User: An arginine lies near a tyrosine and a patch of greasy side chains on this target, a tail assembly chaperone from Hyphomicrobiales, or possibly one domain of it.

Target: MSTFEFDGFDAYSLDENLENGQGVTIEYDDGRRFTIHRAGGANKRFGQLLSARMKPLARKIETGTLPDETANRILAEVYAATVIIGWEGITSKGQPVPFTAENVVAFLLAMPEVFTAIRQDANNLANFRREATEIAAKN

Starting minibinder: NKEELEEILKAAAKEYLMLEILYFMAEHKADDEEEDEEEEFILEELKEQMEEAFERYERIKEEYEEVVENE

How do they meet?

Advisor: The binder's first helix makes most of the contacts, including those with that arginine, R119, and tyrosine, Y79. Its second helix reaches target T116 and Q120. All structures and binding effects here are computed, and none is experimentally tested.

User: Each round modifies the binder's best version so far, the incumbent. What happens to binding with L9F+Y16F?

Advisor: It likely stays put, so neither substitution is kept. F9 leans more on target E113, while F16 holds target T116 and adds R119. The tyrosine's hydroxyl seems dispensable.

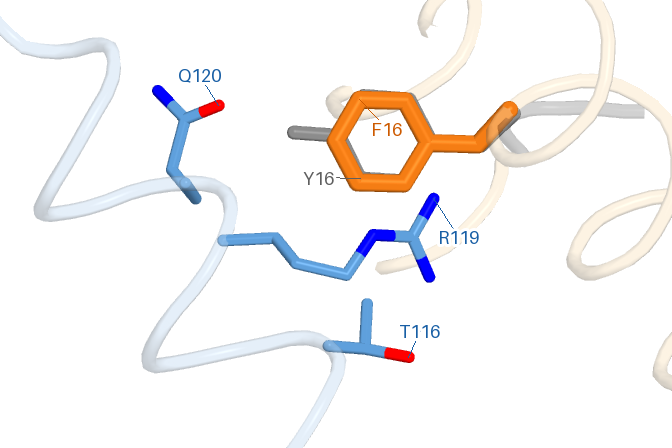
Y16F beside target T116, R119 and Q120, with the old side chain gray, the new one orange and the target blue. Throughout, dashed lines are the polar contacts of just the one model drawn; only those that persist from model to model count as bonds in the text.

User: What would you expect L17K+I21Y to do?

Advisor: Probably weaken binding greatly. Binder L17 and I21 normally share target L75, with L17 also touching A71, N72 and R119, and I21 touching M54. The variant has no reliable placement. A charge and a bulky ring may be too much for this largely nonpolar patch.

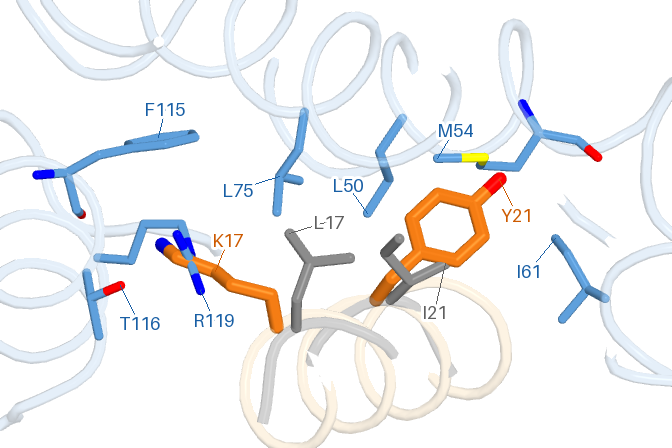
L17K+I21Y laid onto the earlier pose, near target M54, L75 and R119.

User: Which way does binding move with K14R+M18L?

Advisor: Neither way, by prediction, so the incumbent stands. Arginine preserves lysine's salt bridge to target D68. Binder M18 only grazes target I61, L66 and A71, so leucine gives up little by making no lasting contact.

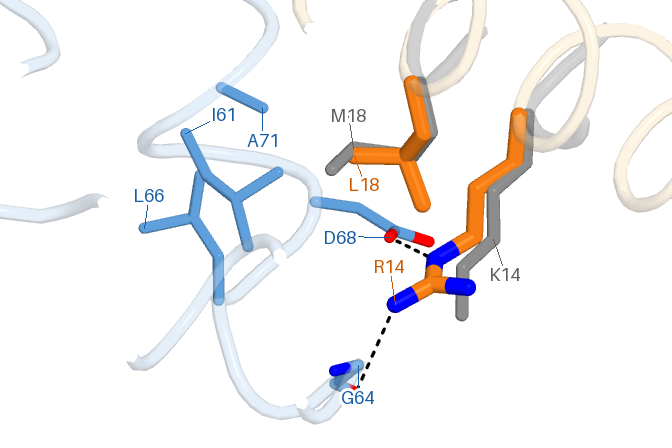
K14R+M18L near target I61, L66, D68 and A71.

User: If we make M18W, do we lose affinity?

Advisor: No, we are predicted to gain it, and this becomes the incumbent. Tryptophan settles against the three target residues that methionine grazes and hydrogen-bonds to D68. Its broad ring and polar NH appear to suit a greasy surface edged by an acid, although binder L22 loses touch with target I61.

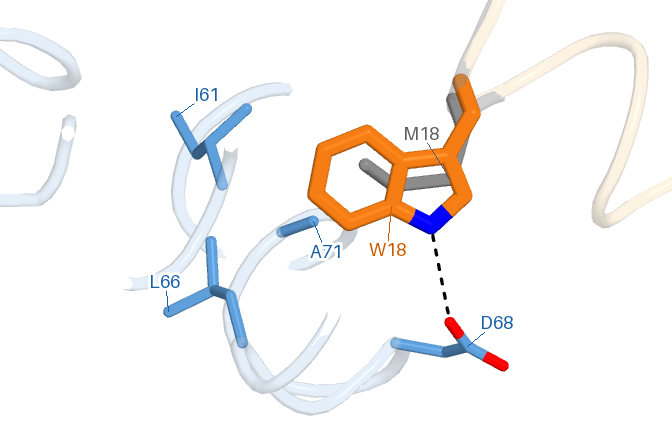
M18W with target I61, L66, D68 and A71.

User: What happens with M25F?

Advisor: Binding likely drops sharply. Methionine rests on target M54 and I61, whereas phenylalanine trades I61 for K55. Binder D31 also loses its salt bridge to target K44. The rigid ring may fit poorly here.

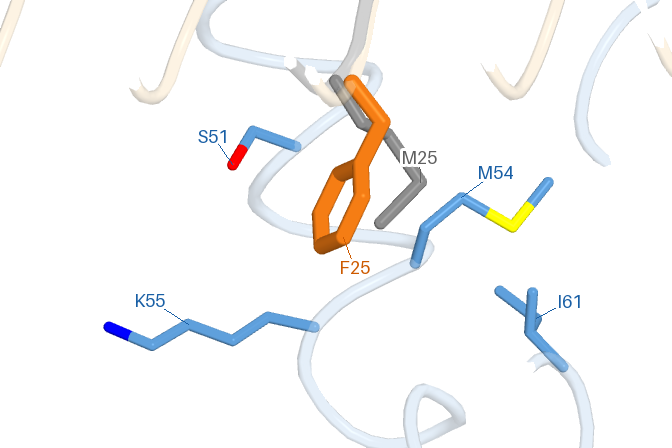
M25F near target M54, K55 and I61.

User: What should I expect from I21M?

Advisor: Probably much weaker binding. Both side chains touch target M54, A71 and L75, so the contacts don't explain it. Isoleucine's compact, less flexible shape may matter.

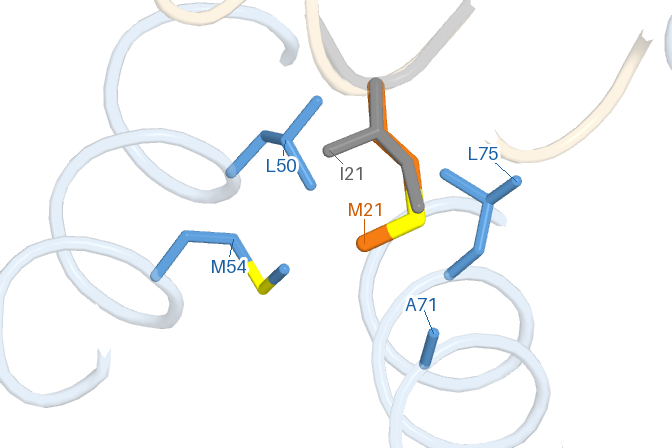
I21M among target L50, M54, A71 and L75.

User: In which direction does L17R+Y57F take binding?

Advisor: Steeply downward, in the prediction. Arginine keeps leucine's contacts with target N72 and L75, adds a hydrogen bond to N72, touches R119 and forms a salt bridge with D68. F57 stays on target T116, but binder I21 leaves target A71. Added polar bonds are no guarantee, though neither substitution can be blamed alone.

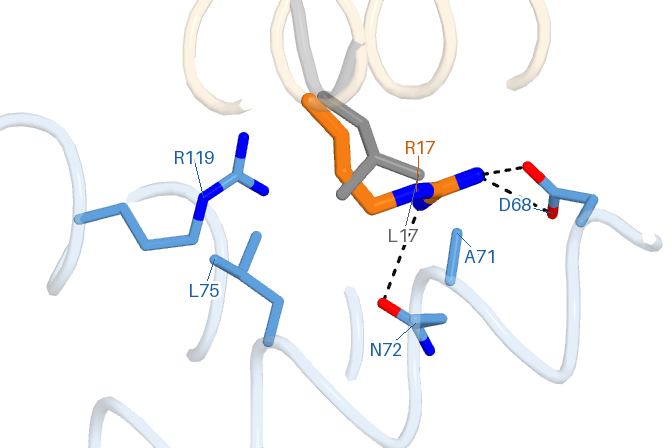
L17R near target D68, N72, L75 and R119.

User: Does L17A+F54L cost affinity?

Advisor: Yes, predicted affinity falls. Alanine loses target N72 and only brushes L75 and R119. On the second helix, L54 keeps phenylalanine's contact with target Q120, and binder E58 gains a hydrogen bond to it. Thinner packing at position 17 is a plausible cause.

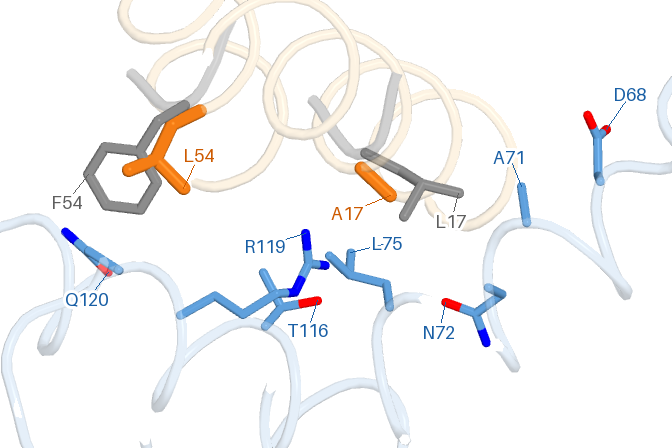
L17A+F54L near target N72, L75 and Q120.

User: What becomes of binding with Y16R+W18S?

Advisor: It likely goes far down. Serine surrenders tryptophan's packing and hydrogen bond, just skimming target I61. R16 hydrogen-bonds to target T116 but puts a positive charge near R119, where tyrosine had packed. Other contacts shift too, including the loss of binder L17's hold on target L75.

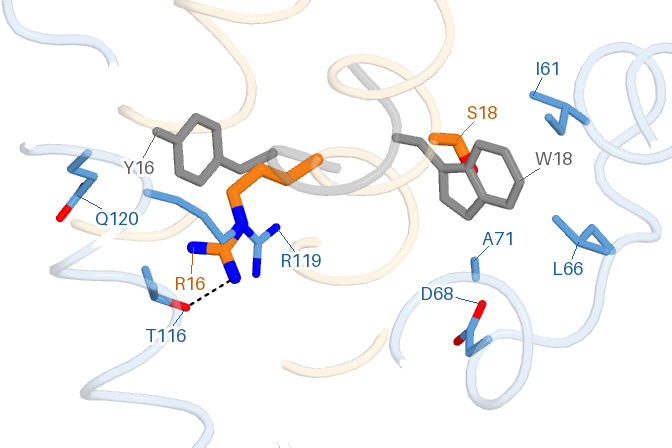
Y16R+W18S near target I61, D68, T116 and R119.

User: What would L17W+E20M do to binding strength?

Advisor: Probably reduce it severely, and no trustworthy pose emerges. Methionine cannot reproduce binder E20's hydrogen bond to target Y79 or its salt bridge to R119. Tryptophan may also crowd leucine's place against target N72 and L75.

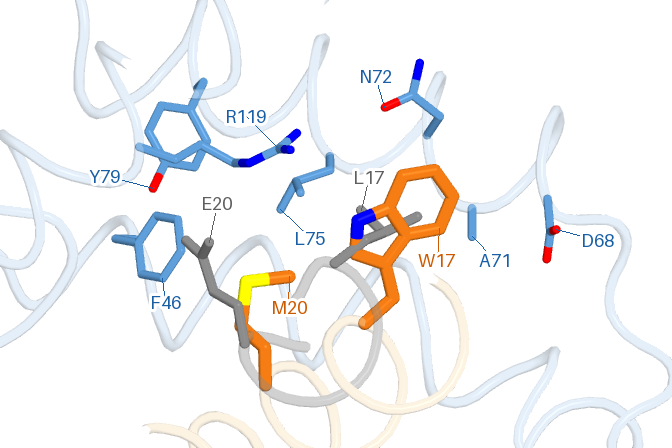
L17W+E20M near target N72, L75, Y79 and R119.

User: Which way does Y57A send binding?

Advisor: Far downward, as modelled. The tyrosine on the second helix lies against target T116, while alanine leaves it and scarcely reaches Q120. This lone substitution suggests that the ring matters, whether by covering the target or by bracing the binder.

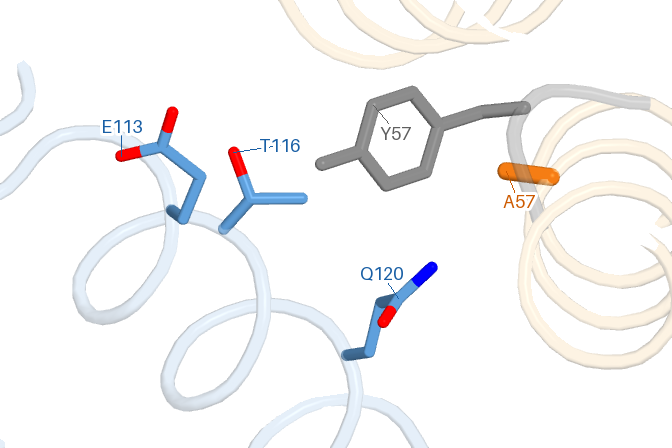
Y57A near target E113, T116 and Q120.

User: Do we lose affinity with H28F?

Advisor: No, predicted affinity is about the same, and the incumbent stays. Both rings lie on target G47, Q48 and S51, suggesting that a flat shape counts for more here than histidine's nitrogens.

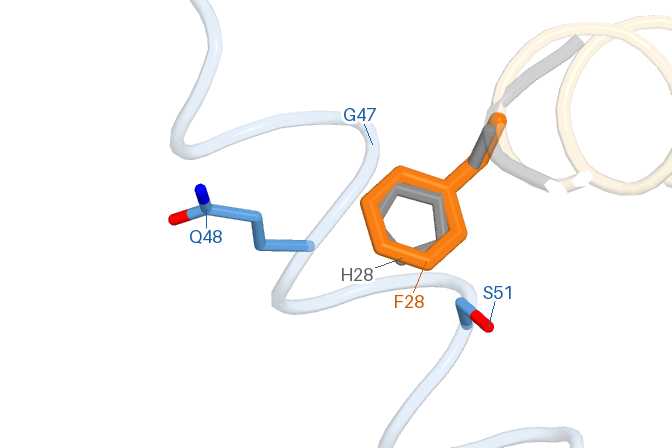
H28F against target G47, Q48 and S51.

User: What happens with E20D+F24Y?

Advisor: Binding likely falls a long way. The shorter aspartate keeps the salt bridge to target R119 but loses Y79, bonding to N123 instead. Y24 retains phenylalanine's packing on target A39, F46 and N123, and hydrogen-bonds to N123 and the A39 backbone. Those bonds may not repay losing Y79 and binder L17's contact with target L75.

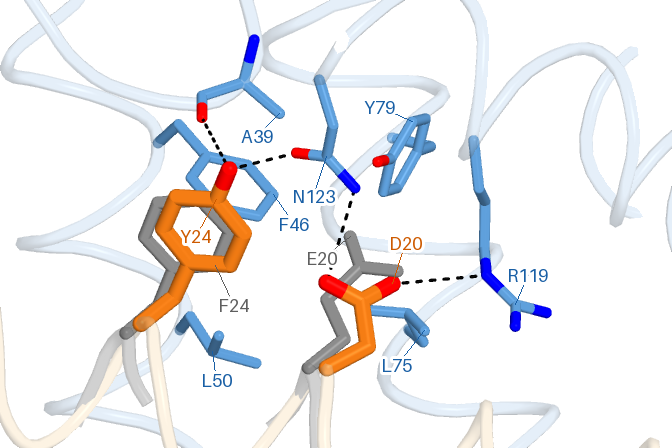
E20D+F24Y near target A39, Y79, R119 and N123.

User: What do you expect of L17K+F24W?

Advisor: Probably weaker binding. K17 keeps target N72 and L75 and forms a salt bridge with D68, but binder K14 loses its own, so the bridge merely changes hands. W24 keeps target A39 and F46, adds G40 and hydrogen-bonds to N123. Binder I21 slips off target A71, hinting at disturbed packing.

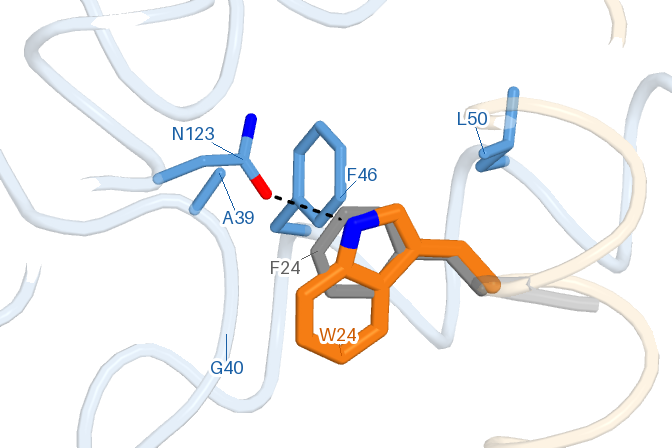
F24W near target A39, G40, F46 and N123.

User: In which direction does M25L+E65H move binding?

Advisor: Upward: predicted binding improves, making this the incumbent. L25 keeps target M54 and exchanges I61 for L50 and S51, perhaps fitting that helix more snugly. On the binder's second helix, histidine replaces a like-charge encounter with target E113 by packing and a hydrogen bond. Either substitution could be responsible.

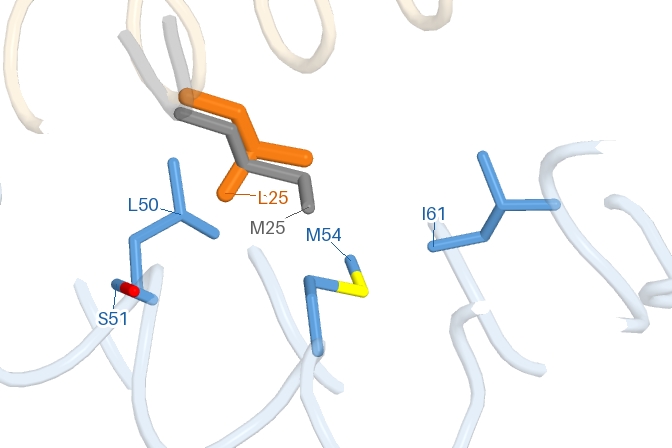
M25L among target L50, S51, M54 and I61.

User: Does A13R+K14N lower affinity?

Advisor: No, it is predicted to raise it, and both are kept. Where alanine makes no lasting contact, R13 lies on target P112 and forms a salt bridge with E113. N14 swaps the salt bridge to target D68 for a hydrogen bond. Binder L17 regains target A71, while Y16 leaves R119. The new charge pair may help, but it isn't tested alone.

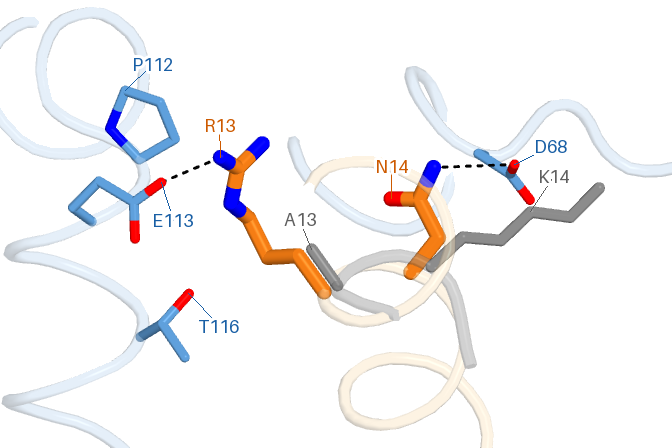
A13R+K14N with target D68, P112 and E113.

User: Which design comes out best?

Advisor: The one carrying A13R+K14N+M18W+M25L+E65H, with a confidently modelled interface and far better predicted binding than the start.

Final sequence: NKEELEEILKAARNEYLWLEILYFLAEHKADDEEEDEEEEFILEELKEQMEEAFERYERIKEEYHEVVENE

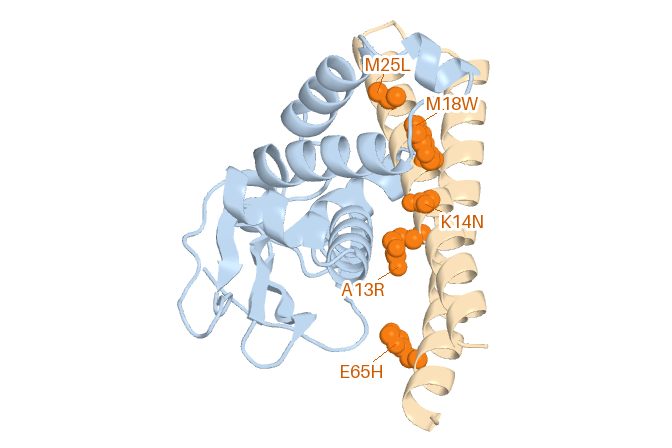
The final complex, with the target pale blue, the binder pale orange and the changed side chains as orange spheres.

User: So what does this target want?

Advisor: The predictions favor a nonpolar core on the binder's first helix: L17 and I21 against target L75, F24 on F46, and L25 on M54. Tryptophan at 18 covers target I61, L66 and A71 while bonding to D68. Glutamate at 20 reaches both Y79 and R119, and Y57 covers T116. Position 28 accepts histidine or phenylalanine.

At the edges, they favor partners for the target's acids, such as R13 for E113 and N14 for D68. Removing the acid at binder position 65 may help too, though H65 has no steady contact in the final model.

They argue against methionine at 21, phenylalanine at 25 and alanine at 57. Every variant replacing L17, E20 or F24 also fares worse, but each carries two substitutions, so those preferences are less certain. Above all, avoid trading well-fitted packing for extra polar bonds.